A tryptophan on a β-strand offers its broad indole ring at this site on bacterial cystathionine β-lyase, with a histidine-bearing loop and short helices nearby. All structures and binding effects described here are computational predictions, not measurements.

The target sequence is: MTLRGIRTLALRMERHSSNALALAEWLEQQPQVEKVWFPWLASHPHHQLARRQMALPGGMISLVVKGDDGYAEQVIGRLRLFTLAESLGGVESLVSQPFSMTHASIPLEQRLANGITPQLIRLSVGIEDAQDLIADWQQALRA

The starting design, an 80-residue minibinder, is: QSFAQEQIDFSIDFLKEAREEGMSLADAFIDLLTYMEDLHEFVREAAEEGKLEEFRQRLRNELGERGESIYDNMVALAAQ

This is the structural model for those sequences.
């Protein structure tokens, strides 16, 4: 494999990470969003350590939206580029709401105690255009 | 050390360290899950190696009933 081939592979692996960072940074500024977790966010408690330990932070974002129990489902339903999926990963953007999808049999008190609330959304950010991903979320967050 | 054993050790240490730093266990758990890109693979391999009960016991030993609850919720998320 040539040096050019190695650079191309690295740039592809960076696309998930750069898209996720851009989206996470944008989401943090939205009034409808309570909290965002992403390893390379400047607001993350271990941001400096994460950057030293991780070659790339990946495409996983967790966030909590404000509003009532139904708001997260409404936001997810409006997303056009994110596909609702139980199994996250791959090159396409995917979204899940763990509270309603895989956790129906877990007692409510246990879900809430571990942060699995109706408002929790998990994202697997794909390699679509970053501004398209942001625009999709911008429209989804509006009522 | 296998991938599964590394992830078990990492998960335990991560949650203990986050608690020592004053983070709620709920926030620490969601943060941990965001770090763990390959949760499905971890749980599958831990099951194949017969290490899931060890993982559950270590979580309970370190974090009490909250650790067992975290185990149940982590396994449920891996099934998504």
């Amino acid at each position: 494999m040539t040096l050019r081939g190695i650079r191309t592979l690295a740039l592809r692996m960076e696309r998930h990470s750069s898209n996720a960072l851009a989206l996470a940074e944008w989401l943090e500024q939205q009034p409808q969003v309570e909290k965002v977790w992403f390893p390379w966010l400047a607001s993350h408690p271990h941001h400096q350590l994460a950057r030293r330990q991780m070659a790339l932070p990946g495409g996983m974002i967790s966030l909590v939206v404000k509003g009532d129990d139904g708001y997260a489902e409404q936001v997810i339903g409006r997303l056009r580029l994110f596909t609702l999926a139980e199994s996250l990963g791959g090159v396409e953007s995917l979204v899940s709401q763990p509270f309603s999808m895989t956790h129906a049999s877990i007692p409510l008190e246990q879900r809430l105690a571990n942060g699995i609330t109706p408002q929790l959304i998990r994202l697997s950010v794909g390699i679509e255009d970053a501004q398209d991903l942001i625009a999709d979320w911008q429209q989804a967050l509006r009522a | 050390q296998s991938f599964a054993q590394e992830q078990i050790d990492f998960s335990i240490d991560f949650l203990k360290e986050a608690r020592e730093e004053g983070m709620s266990l709920a926030d620490a758990f969601i943060d941990l899950l965001t770090y763990m890109e390959d949760l499905h693979e971890f749980v599958r391999e831990a099951a194949e190696e017969g290490k899931l009960e060890e993982f559950r016991q270590r979580l309970r030993n370190e974090l009490g009933e909250r650790g067992e609850s975290i185990y149940d919720n982590m396994v449920a998320l891996a099934a998504q």

The binder lays helix 2 across the target's W37 and brings helix 5 against the target's H103, Q110 and N114. Edits always refer to the binder, and each variant is compared with the parent, the best design up to that point.

The Y35K variant shows reduced predicted binding. In helix 2, the tyrosine rests against the target's P39, A50 and M54, whereas lysine keeps only P39. A flexible, charged chain is probably a poor substitute for a ring on this nonpolar patch.

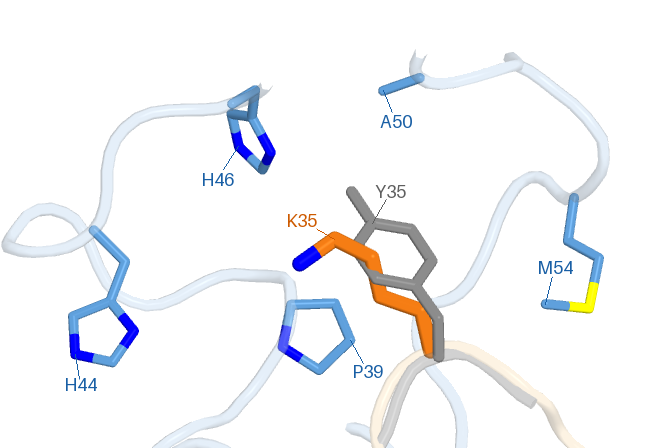
Y35K near target P39, A50 and M54, with the old side chain gray, the new one orange and target residues blue. The close-ups each come from a single predicted structure, whose polar contacts are dashed; only those that persist from model to model count as bonds in the text.

Variant A26Q/R66E/A76Q behaves as a compromised binder in the model. Both glutamines add hydrogen bonds, Q26 to the target's backbone at L112 and A113, and Q76 to its S105. In helix 5, however, R66E gives up hydrogen bonds to the target's A113 and N114. That loss may outweigh the gains, though the edits are not tested separately.

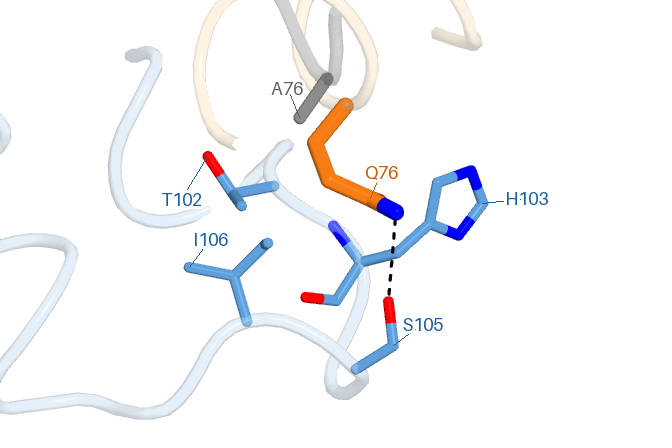
A76Q beside target T102, H103, S105 and I106.

In comparison to the parent, the binder carrying D31E/E37P/H40D shows a predicted gain in affinity. In a shifted pose, residue 31 of helix 2 leaves the target's W37 for its H44, P45 and H46, hydrogen-bonding to H46, while binder Y35 gains a bond to H44. Loop residue P37 and helix 3 residue D40 make lighter contact than their predecessors, near the target's M60 and S87 respectively. Glutamate's extra reach is a plausible cause, but credit belongs to the set, which becomes the parent.

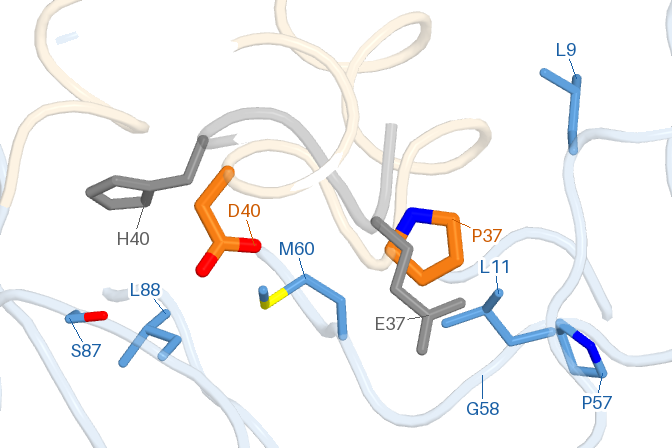
E37P and H40D near target P57, G58, M60 and S87.

The F10M/E31Y/L33F variant binds less well in the prediction. F33 fills space among the target's P98, H103, I116 and R122, and Y31 bonds to its H44. But the pose moves, residue 31 loses the target's H46, and residue 10 of helix 1 no longer meets L3 and I6. Added aromatic bulk does not ensure a better fit.

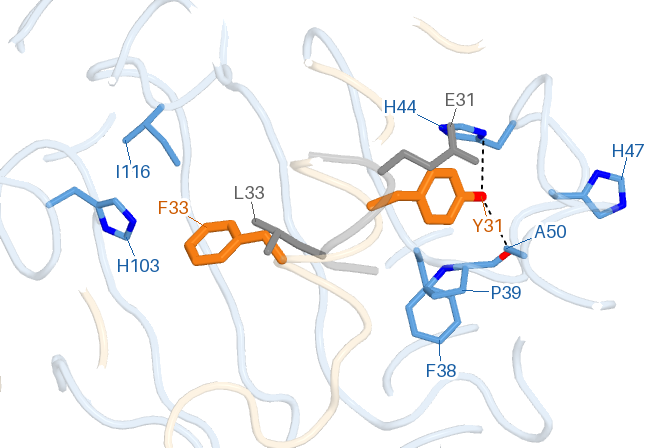
E31Y and L33F among target P39, H44, A50, H103 and I116.

Variant L77N is modelled as a weaker binder. This helix 5 leucine lies against the target's P98 and H103. Asparagine gains a hydrogen bond to the target's T102 but lets go of P98 as the pose shifts, suggesting that nonpolar contact is worth more here.

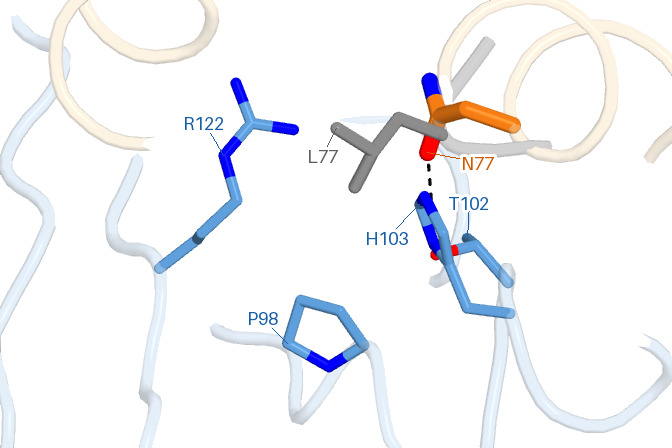
L77N near target P98, T102 and H103.

Relative to the parent, F10R/E17Q/A76Y brings a predicted loss of affinity. In helix 1, R10 sits near the like charge of the target's R52, and Q17 loses the glutamate's contact with L3. Y76 makes no lasting contact where alanine met the target's H103. Repulsion and excess bulk may both contribute.

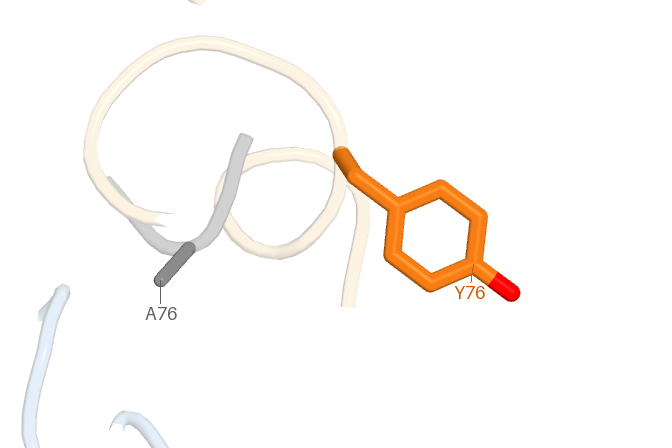
A76Y with the old binder laid onto the new pose, and no target residue near enough to draw.

The E17R/E31D/D40T variant shows reduced computed binding. R17 and T40 have no stable partners on the target. The shorter D31 still hydrogen-bonds to the target's H46 and adds H44, but it loses P45, and binder Y35 loses its own bond to H44. The contacts do not single out a cause.

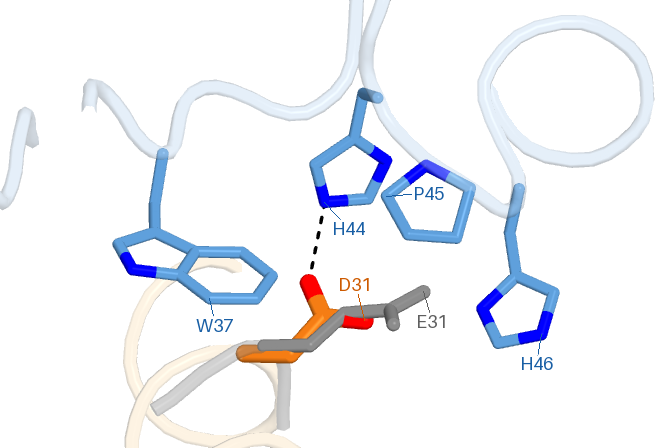
E31D beside target W37, H44, P45 and H46.

Variant E17G/D27E/E31V behaves as a severely compromised binder in the model. In helix 2, E27 forms a salt bridge with the target's K35 and a hydrogen bond with its W37. Yet V31 cannot hydrogen-bond to the target's histidines, and G17 loses contact with L3 and may destabilize helix 1. The new salt bridge does not rescue the combination.

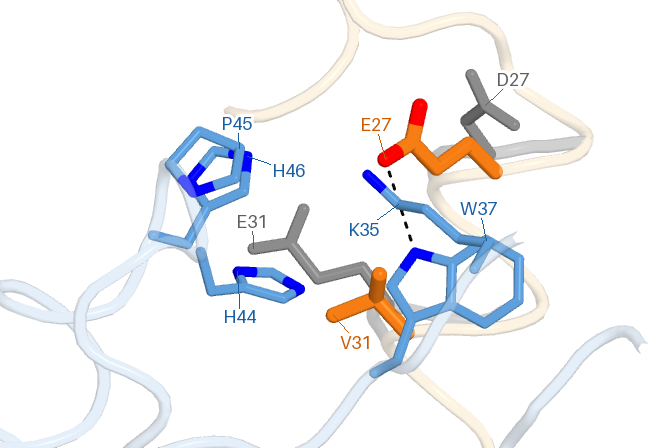
E31V and D27E near target K35, W37, H44 and H46.

Against the parent, the binder carrying F29W shows a loss of predicted affinity. The larger ring in helix 2 keeps the target's N114, bonds to its backbone and reaches I116. These contacts look favorable and leave the result unexplained.

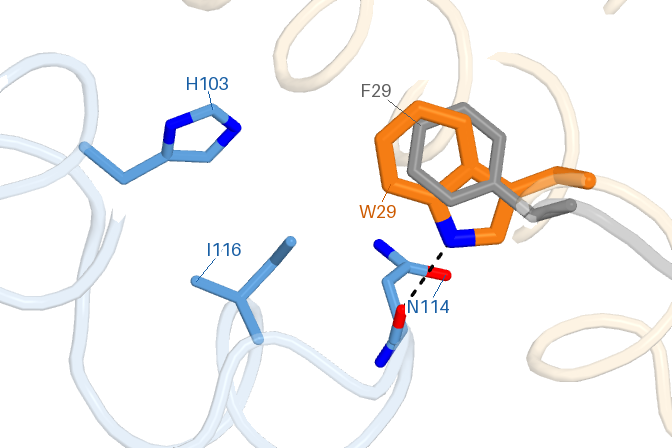
F29W near target H103, N114 and I116.

The L33Q variant has weaker predicted binding. Leucine only grazes the target's R122, and glutamine merely brushes S62, L120 and R122. The cost may come from placing an amide in a sheltered spot without a hydrogen-bond partner.

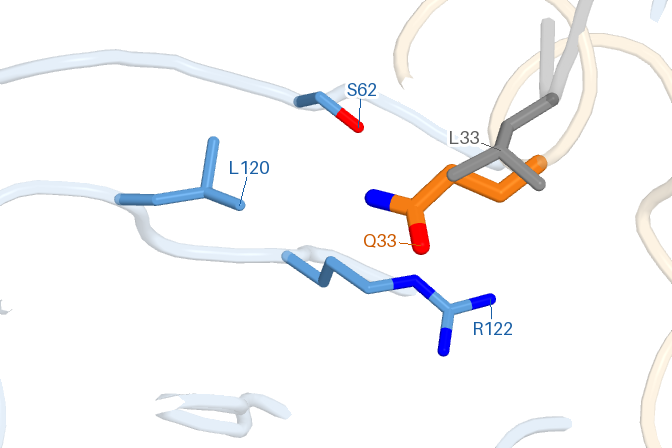
L33Q near target S62, L120 and R122.

Variant E6H/F14W/E17Y is computed to be a poorer binder. H6 finds no steady partner, while the two new rings in helix 1 turn from the target's N-terminal residues to its H46. Binder E21 and E31 both lose their hydrogen bonds to that histidine, so the rings may be displacing better partners.

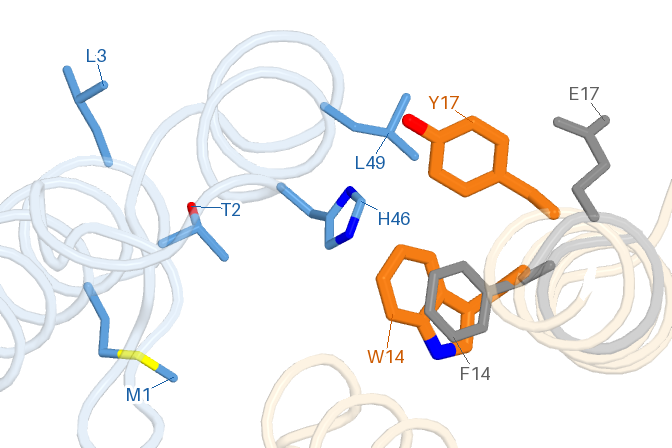
F14W and E17Y near target M1, L3, H46 and L49.

Compared with the parent, D13Y/E21H/E31T suffers a large predicted loss of affinity. Y13 gains the target's L49, but both glutamates that bonded to its H46 are gone. H21 only leans against that histidine, and the short T31 bonds to the target's W37 instead. Together with the preceding variant, this suggests that H46 prefers carboxylate partners.

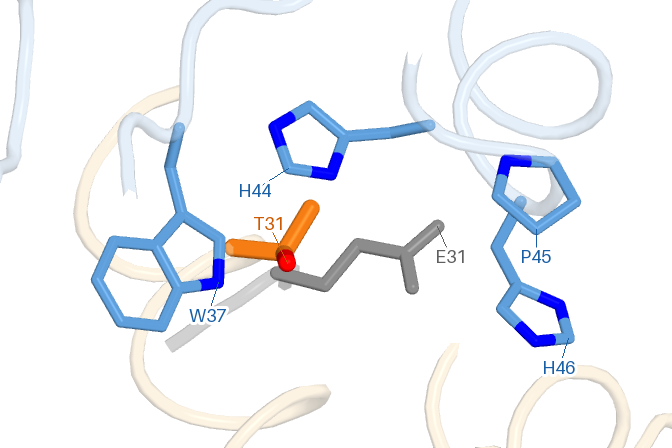
E31T near target W37, H44, P45 and H46.

The S69K variant shows sharply reduced predicted binding. In helix 5, the serine hydrogen-bonds to the target's Q110 and N114. With lysine, the model cannot place the binder reliably, so the new contacts are unknown. A long, charged chain probably does not fit where a small hydroxyl does.

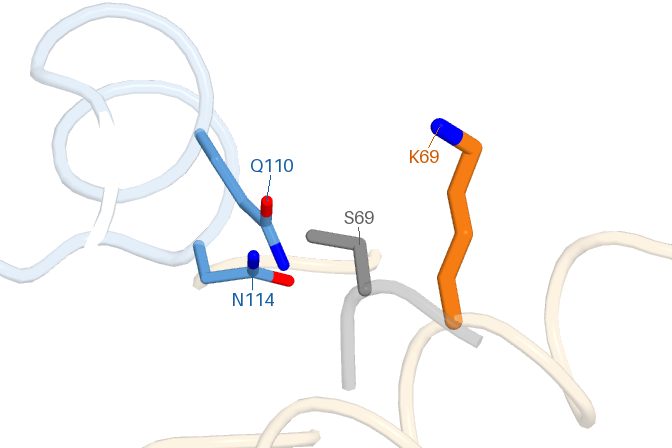
S69K beside target Q110 and N114.

Variant M23E behaves as a weaker binder in the model. Old and new side chains at this loop position both just skim the target's H46, so the contacts offer no explanation. Simply adding an acid near that histidine is not enough.

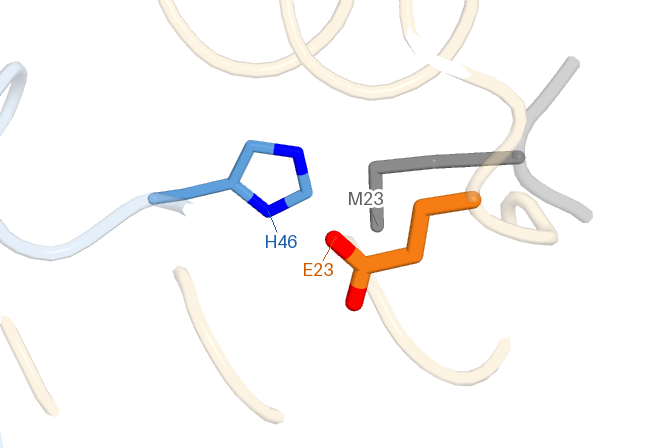
M23E near target H46.

In comparison to the parent, the binder carrying N73V shows a large predicted gain in affinity. In helix 5, the asparagine touches the target's H103 and N114, with a backbone hydrogen bond to H103. Valine gives up H103, keeps N114 and reaches I116, while binder I30 and T34 gain the target's L120 and M60. A compact nonpolar group beside I116 probably seats both helices better. This variant becomes the parent.

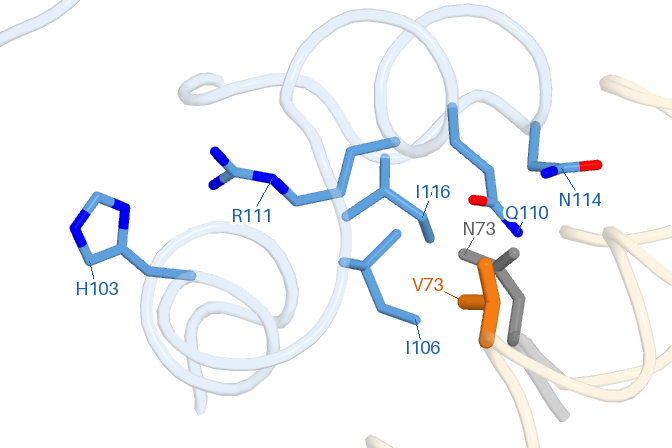
N73V among target H103, N114 and I116.

The P37M/S69A/V73Q variant shows greatly reduced predicted binding, with no dependable placement on the target. It replaces the proline that meets the target's M60, removes the hydroxyl serving Q110 and N114, and returns an amide to position 73. The outcome agrees with the single edits at 69 and 73, but the three effects cannot be separated.

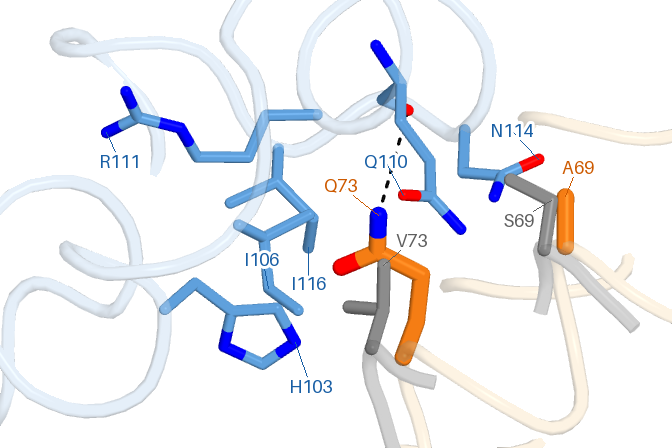
V73Q and S69A near target Q110, N114 and I116.

The best design overall carries D31E, E37P, H40D and N73V. It is predicted to bind far better than the starting design, through a confidently modelled interface.

Its sequence is: QSFAQEQIDFSIDFLKEAREEGMSLADAFIELLTYMPDLDEFVREAAEEGKLEEFRQRLRNELGERGESIYDVMVALAAQ

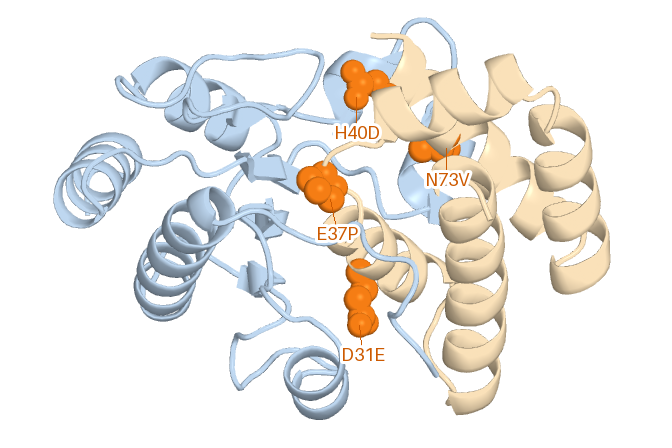
The final complex, with the target pale blue, the binder pale orange and side chains that differ from the start as orange spheres.

The predictions favor a binder that grips this target with two helices. In helix 2, I30 and T34 cover the target's W37, Y35 lays a ring against its P39 and M54, and F29 and L33 fare better than tryptophan and glutamine respectively. Glutamates at binder positions 21 and 31 serve the target's H46, with E31 also bonding to H44, although their value is inferred only from combined edits. P37 and D40, adopted alongside E31, meet the target's M60 and S87.

Helix 5 gives the clearest guidance: a small hydroxyl at 69 for the target's Q110 and N114, a compact nonpolar side chain at 73 for its I116, and leucine at 77 for its P98. The predictions argue against lysine at binder positions 35 and 69, amides at 33, 73 and 77, and extra bulk or hydrogen bonds gained at the expense of these contacts.